Designing a minibinder against the spore protease YyaC

The target is the spore protease YyaC from Clostridia, possibly just one domain of it: MDNSSKTFYYQRDSHIILAEYLTRNIKGNCLVFCIGTDRYIGDCLGPLTGTFLSKMDLNIPVFGTLDNPIHAMNLVKHMYEIRKIYPKHKIIAVDACLGNNDSIGSIQIKKGPIHPGKGVGKRLPPVGDISIVGVVDSSEAGEFLHMHNIRLSLVMKMAEVITRGIYIAFK

The starting design is a 73-residue minibinder with three helices: DDDDDDDDDDDDAWLEALMEWALSALSAMIDNLLNDDDDDDDAAAAAEYFDNDENLITVLEILIDYRREVARR

Folding the sequences together gives this model.
């Protein structure tokens, strides 16, 4: 059993790597929980993925889209409602993060939750049984005067890979 | 209680995590209502969050569900 796997959006088999991980590690019902908003390009990987998935003919529930985003102010309400409606479903969480320069464009999938960070109170609860996290920008230079510009085309290509992987796993 | 694996453990873990978060959010709300805190990133965040009545209801429902679940054990 693999605990994690990593691929880059530009690799030809990237979506197959994600799909194989998902089918190997999810044995029953599941849903997709996409975190982020379109207010910043670096935060829209999740809702782009959710929007693309919602246009596909899948039998799995999808939460978090551009029109109905999941963010710090509504994340806990959605988690609570999902666990009431889908108490046995495995949750595939999708989010963007920062990382090393060499990791920009990488998509990592692993067992275990995403930690969405700060909200009201101390920290938002962890989310997901399987997490898919895309590195959209560098944490190494983030404090130096907006020297990094995230391109929407990068984030969309990453969302397309994630979407294809999920679609192939559960079509 | 041991017949099933990871799923039962995960169900308990998520409710516990939501309860712990809900308690911290409610504590921040109470501190903000008492107006005795003078430097509050946390209180400002709590005020914004609880300005939505659905969020308060969700926090209270989580705490009620947790208490009921504990009473069943």
């Amino acid at each position: 059993m693999d605990n994690s796997s990593k691929t880059f959006y530009y690799q030809r088999d990237s979506h197959i790597i994600l799909a194989e991980y998902l089918t190997r590690n999810i044995k029953g019902n599941c849903l997709v929980f996409c975190i982020g908003t379109d207010r910043y390009i670096g935060d829209c990987l999740g809702p782009l993925t959710g929007t693309f998935l919602s246009k596909m003919d899948l039998n799995i529930p999808v939460f978090g889209t551009l029109d109905n985003p999941i963010h710090a102010m509504n994340l806990v309400k959605h988690m609570y409602e999902i666990r009431k409606i889908y108490p046995k479903h495995k949750i595939i969480a999708v989010d963007a993060c920062l990382g090393n320069n060499d990791s920009i464009g990488s998509i990592q999938i692993k067992k275990g939750p995403i930690h969405p960070g700060k909200g009201v109170g101390k920290r938002l609860p962890p989310v997901g049984d399987i997490s898919i996290v895309g590195v959209v920008d560098s944490s190494e230079a983030g404090e130096f005067l907006h020297m990094h510009n995230i391109r929407l085309s990068l984030v969309m290509k990453m969302a397309e890979v994630i979407t294809r992987g999920i679609y192939i796993a559960f079509k | 209680d041991d017949d099933d694996d990871d799923d039962d453990d995960d169900d308990d873990a998520w409710l516990e995590a939501l309860m712990e978060w809900a308690l911290s959010a409610l504590s921040a709300m109470i501190d903000n209502l008492l107006n005795d805190d003078d430097d509050d990133d946390d209180a400002a965040a709590a005020a914004e969050y609880f300005d939505n009545d659905e969020n308060l209801i969700t926090v209270l429902e989580i705490l009620i569900d947790y208490r009921r679940e504990v009473a069943r054990r």

All structures and outcomes here come from computation, not measurement. The binder's first helix lays Trp14, Leu18 and Trp21 across a largely nonpolar target surface that includes Val76, Met79, Val120 and Pro125. Its second helix reaches the target's Met73 and Val120, and its third runs along the target's Lys77 and Tyr80. Each step mutates the baseline, meaning the best design so far.

Does predicted binding go up, go down or stay flat with proline in place of Ala17 and phenylalanine in place of Trp21? In the first helix, Ala17 grazes the target's Pro125, while Trp21 rests on its Val76, Val120, Leu124 and Pro125 and hydrogen-bonds to the Val120 backbone. It goes up, and both mutations enter the baseline. Pro17 also brushes the target's Pro126, and Phe21 keeps the packing without the hydrogen bond. The binder's Ser24 gains a hydrogen bond to the target's Lys122 backbone, and Ala25 meets the target's Val120. A smaller ring may let the helix settle closer, though neither mutation is tested alone.

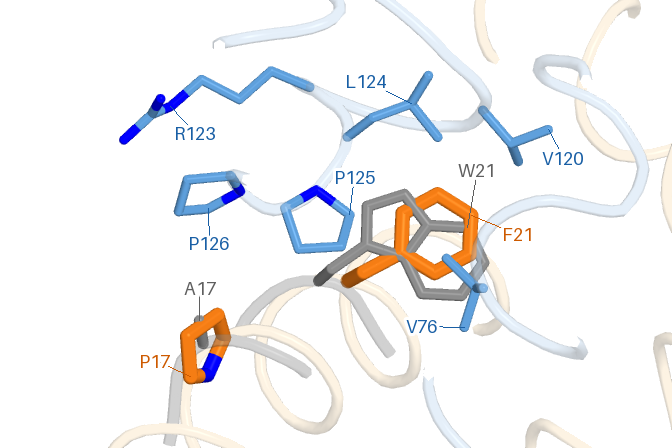
Phenylalanine in place of Trp21 and proline in place of Ala17, with old side chains gray, new ones orange and target residues, including Val76, Val120 and Pro125, blue. The close-ups each come from a single predicted structure, whose polar contacts are dashed; the discussion ignores those that don't recur across predictions.

Is complex formation favoured by threonine in place of Tyr49 and aspartate in place of Glu54? Tyr49, in the second helix, lies against the target's Met73 and Val120, and Glu54, in the third, just reaches its Lys77. It is predicted to be strongly disfavoured, with no reliable placement for the binder. Threonine is probably too short to span the two nonpolar residues, though Asp54 may contribute.

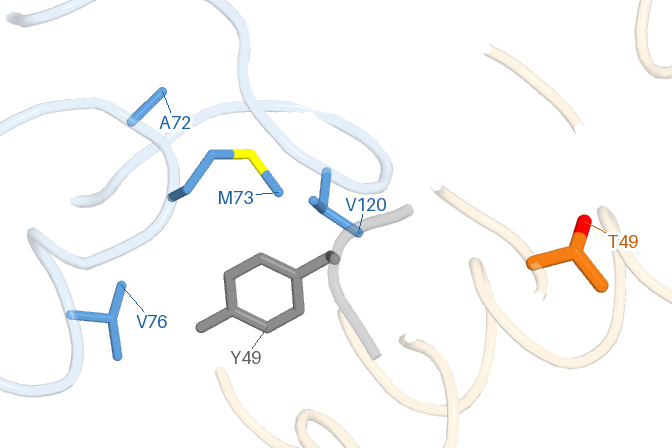
Threonine in place of Tyr49, overlaid on the earlier pose near the target's Met73 and Val120.

Would proline in place of Leu18, which nestles against the target's Met79, Tyr80 and Pro125, change binding? Yes, it is predicted to be much weaker, and the binder's position becomes uncertain. Proline probably both removes a well-fitted hydrophobic side chain and distorts the first helix.

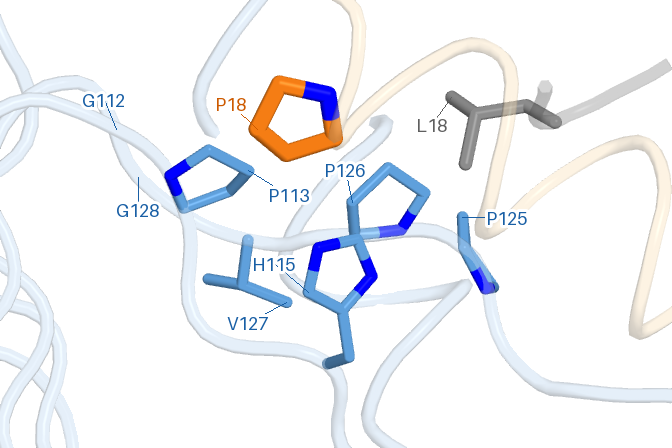
Proline in place of Leu18, overlaid on the earlier pose near the target's Pro113, Pro125 and Pro126.

Do isoleucine in place of Glu61 and glutamate in place of Ile62 improve binding? Both original third-helix residues lean on the target's Tyr80, with Glu61 adding a backbone hydrogen bond. No, computed binding is far worse, and no dependable complex emerges. A charge where isoleucine covered the aromatic ring is a plausible cause, but the two mutations are not separated.

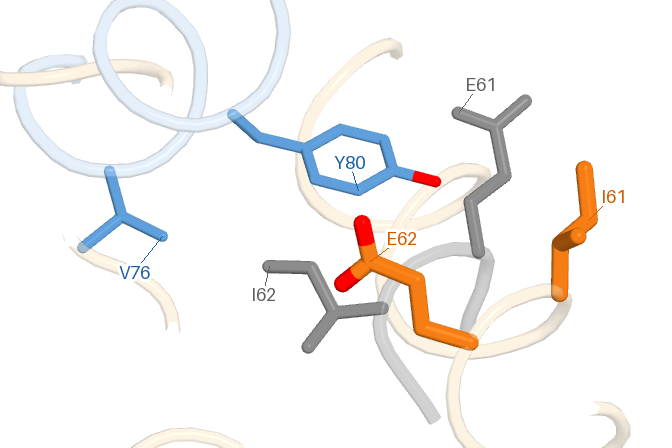
Isoleucine in place of Glu61 and glutamate in place of Ile62, overlaid on the earlier pose beside the target's Val76 and Tyr80.

Should a design with only arginine in place of Ile62, that same neighbour of the target's Tyr80, bind worse than the baseline? Yes, it is expected to bind far worse, with no well-defined docking. The site seems to need a compact nonpolar side chain, and arginine is long and charged.

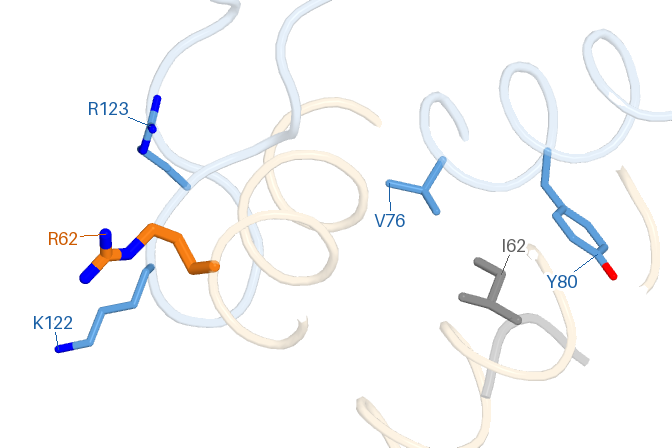
Arginine in place of Ile62, overlaid on the earlier pose near the target's Val76, Tyr80 and Arg123.

Which way does binding move with lysine in place of Leu18 and serine in place of Asn55? Leu18 sits against the target's Met79, Tyr80 and Pro125, and Asn55, in the third helix, hydrogen-bonds to its Met73 backbone. The prediction goes sharply down, leaving the complex unresolved. Lysine would bring charge into a greasy patch, and serine may be too short for the hydrogen bond; either could be responsible.

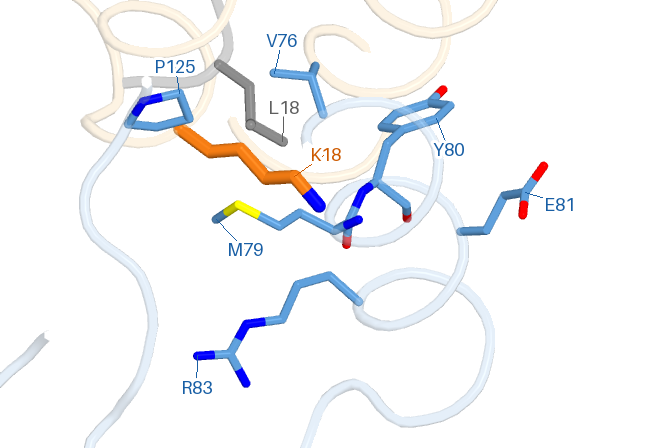
Lysine in place of Leu18, overlaid on the earlier pose near the target's Met79, Tyr80 and Pro125.

Is the complex favoured or disfavoured by tyrosine in place of Asn32, a first-helix residue with no lasting target contact? It is predicted to be favoured, and Tyr32 joins the baseline. The tyrosine also stays clear of the target, but the binder's Asp42 gains a salt bridge to the target's Lys122 and Ala45 meets the target's Val120, while the Ser24 and Ala25 contacts lapse. The effect looks indirect, perhaps a shift in how the first two helices sit together.

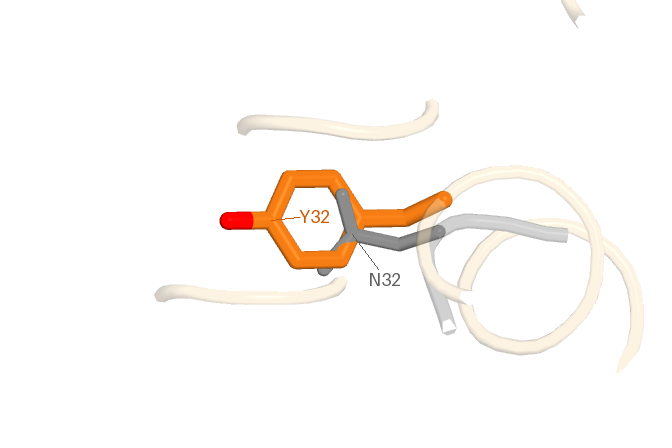
Tyrosine in place of Asn32, with no target residue near enough to show.

Would phenylalanine in place of Leu18 and tryptophan in place of Phe21 make a difference? The existing pair covers the target's Val76, Met79, Tyr80, Val120, Leu124 and Pro125. Yes, modelled binding is weaker. Phe18 adds a contact with the target's Val76, Trp21 regains its hydrogen bond, and the binder's Ser24, Ala25 and Glu61 recover earlier interactions. However, the Asp42 salt bridge disappears, as do contacts from the binder's Leu15 and Glu54. Two larger side chains may prop the binder in a less suitable position.

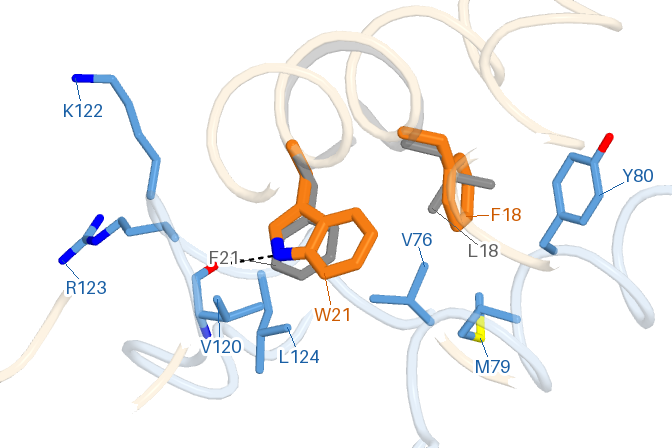
Phenylalanine in place of Leu18 and tryptophan in place of Phe21, near the target's Val76, Met79, Tyr80 and Val120.

Does glycine in place of Thr58, a third-helix residue touching the target's Lys77 and Tyr80, help? No, predicted binding is far worse. Gly58 makes no stable contact, and the binder's Glu54 loses touch with the target's Lys77. Glycine likely leaves a gap and loosens the helix.

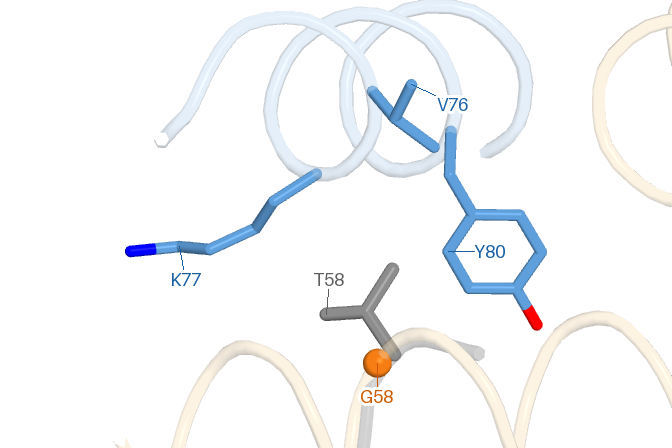
Glycine in place of Thr58, beside the target's Val76, Lys77 and Tyr80.

Is tryptophan in place of Ile62, against the target's Tyr80, expected to bind worse? Yes, far worse, and the binder cannot be placed with any assurance. Tryptophan is largely nonpolar, so together with the arginine result this suggests that size and shape matter here as well as greasiness.

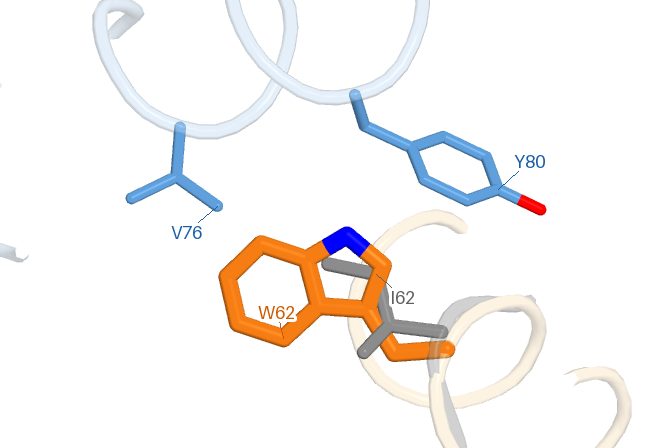
Tryptophan in place of Ile62, overlaid on the earlier pose beside the target's Val76 and Tyr80.

Is binding up, down or flat with proline in place of Asp5, serine in place of Tyr49 and threonine in place of Asp65? Asp5, early in the first helix, has no regular target partner, and Tyr49 spans the target's Met73 and Val120. Asp65, in the third helix, packs against and hydrogen-bonds to the target's Tyr80 and pairs with its Lys84. The prediction is steeply down, with no trustworthy arrangement. Losing the ring at 49 and the charge at 65 could each hurt, but neither is isolated.

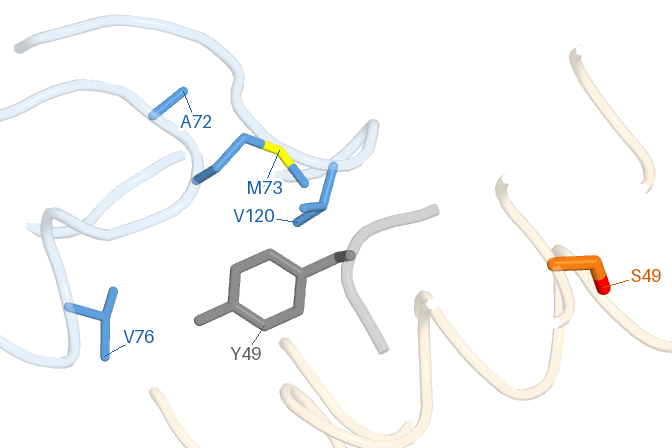
Serine in place of Tyr49, overlaid on the earlier pose near the target's Met73 and Val120.

Does methionine in place of Ala25, which only skims the target's Val120 and Lys122 from the first helix, favour the complex? It is computed to do so, and Met25 is kept. It now presses against both residues. Its long, flexible side chain probably fills the space beside the valine and the lysine's hydrocarbon stem.

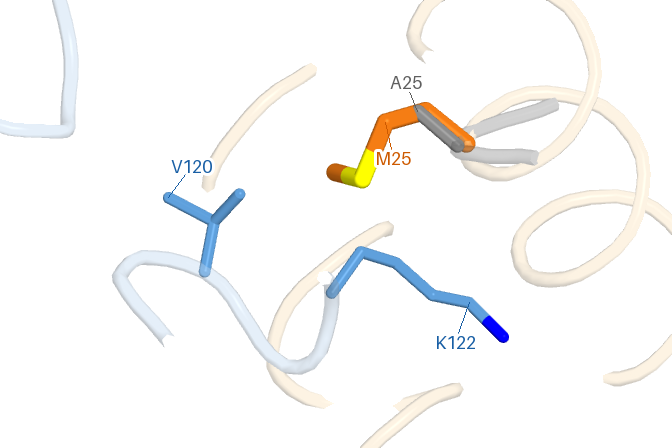
Methionine in place of Ala25, beside the target's Val120 and Lys122.

Would binding differ with glutamate in place of Leu23, lysine in place of Glu61 and valine in place of Glu69? Glu61 leans on the target's Tyr80, while Leu23 and Glu69, in the first and third helices, lie off the interface. Yes, it is predicted to be stronger, and all three are carried forward. Lys61 retains the contact, and the other two remain away from the target. The binder's Glu54 forms a salt bridge with the target's Lys77 and Thr58 reaches the target's Val76, while Leu15 leaves the target's Tyr80. The third helix may be better seated, but no single mutation can be credited.

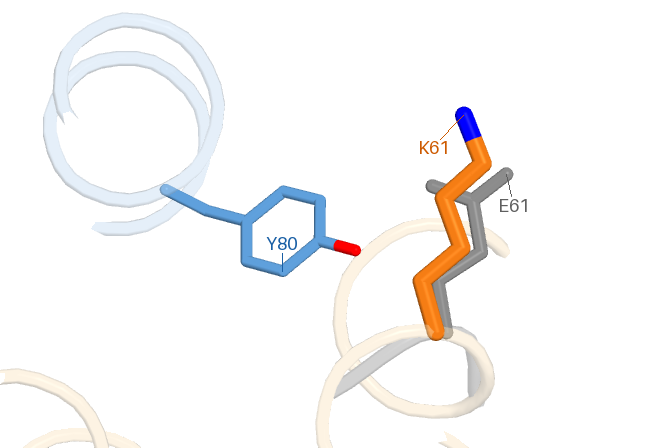
Lysine in place of Glu61, beside the target's Tyr80.

Does glutamate in place of Val70, a third-helix residue clear of the target, improve things? No, predicted binding stays about the same, so the baseline stands. Glu70 finds no partner either, which probably explains the indifference.

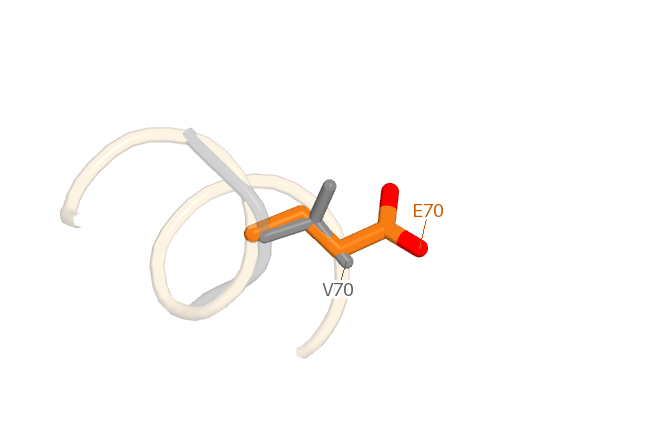
Glutamate in place of Val70, with no target residue in range.

Should isoleucine in place of Thr58, now touching the target's Val76, Lys77 and Tyr80, bind worse? Yes, it is expected to fall below the baseline. Like glycine, it loses the contact with the target's Tyr80, though it keeps the other two. The binder's Asp42 leaves the target's Gly121, and Asp11 pairs with the target's Lys88. Threonine's modest size and hydroxyl seem to suit this partly polar spot better than either extra bulk or no side chain.

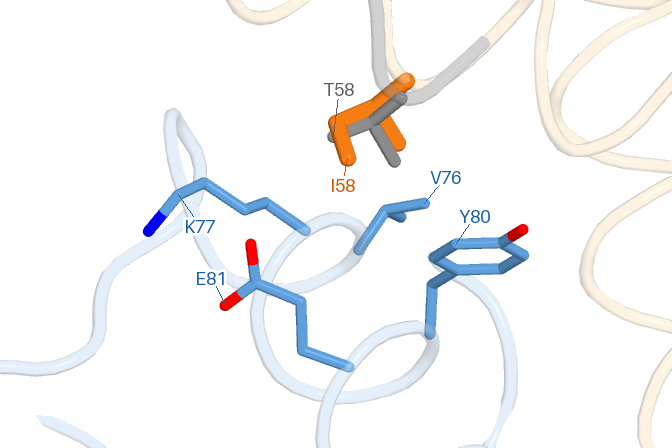
Isoleucine in place of Thr58, near the target's Val76, Lys77 and Tyr80.

Which way does binding go with glutamate in place of Asp41, a second-helix residue with no consistent target contact? The prediction is flat, and Asp41 stays. Glu41 keeps the charge and remains off the interface. Here too the binder gains the Asp11 salt bridge and loses Asp42's contact with the target's Gly121, evidently to little net effect.

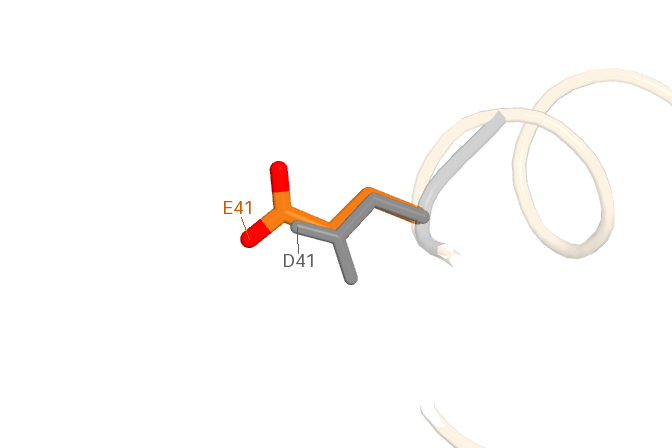
Glutamate in place of Asp41, with no target residue nearby.

Is the complex favoured by glutamate in place of each of Leu34, Arg68 and Val70, all outside the interface in the first and third helices? Predicted formation is essentially unaffected, and the baseline holds. None of the glutamates engages the target, so the added negative charge is presumably too remote to matter.

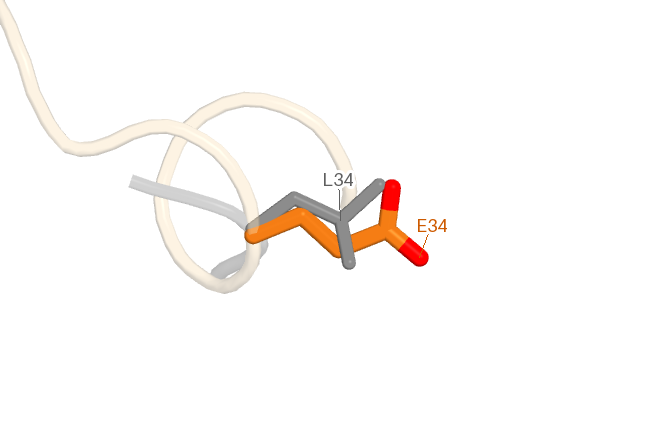
Glutamate in place of Leu34, with no target residue close enough to draw.

Would glutamate in place of Asp38, alanine in place of Glu48 and glutamate in place of Arg68 alter binding? Only Glu48, in the second helix, even brushes the target, at Met73; Asp38 lies in a loop. No, modelled binding is much the same, and none is adopted. Ala48 keeps the faint contact and the glutamates make none, suggesting that these positions contribute little.

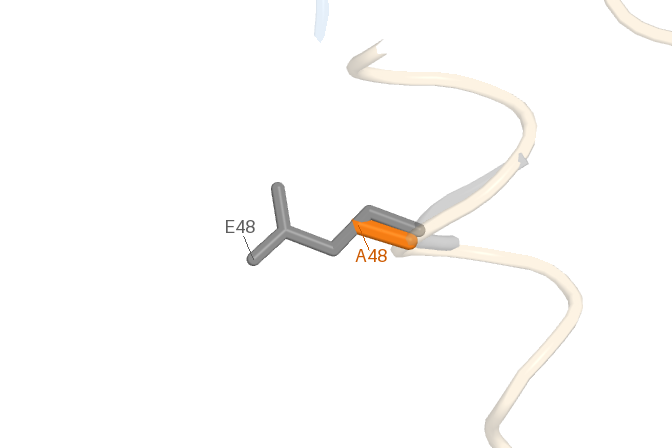
Alanine in place of Glu48, with no target residue shown.

The best design overall carries Pro17, Phe21, Glu23, Met25, Tyr32, Lys61 and Val69, and is predicted to bind far better than the start, with a confidently modelled interface: DDDDDDDDDDDDAWLEPLMEFAESMLSAMIDYLLNDDDDDDDAAAAAEYFDNDENLITVLKILIDYRRVVARR

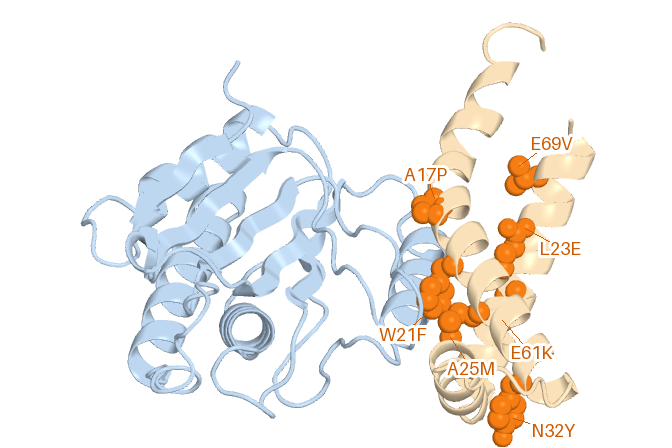
The final complex, with the target pale blue, the binder pale orange and side chains that differ from the start as orange spheres.

What does this target want from a binder? The predictions favour well-fitted nonpolar side chains on its Val76, Met79, Val120, Leu124 and Pro125: leucine at binder position 18, phenylalanine at 21, methionine at 25 and tyrosine at 49, which also covers the target's Met73. Around the target's Tyr80, they favour a compact isoleucine at 62 and threonine at 58, flanked by the binder's Trp14, Lys61 and Asp65. At the rim, the binder's Asp42, Glu54 and Asp65 pair with the target's Lys122, Lys77 and Lys84, and Asn55 bonds to its Met73 backbone, though none is tested alone. Tyrosine at 32 appears to help from outside the interface.

The predictions argue against proline at 18, arginine or tryptophan at 62, and glycine or isoleucine at 58. With less certainty, since other mutations accompany them, they also discourage charge at 18, small residues at 49 and enlarging 18 and 21 together. Adding glutamate at the outlying positions 34, 38, 41, 68 and 70 makes little predicted difference.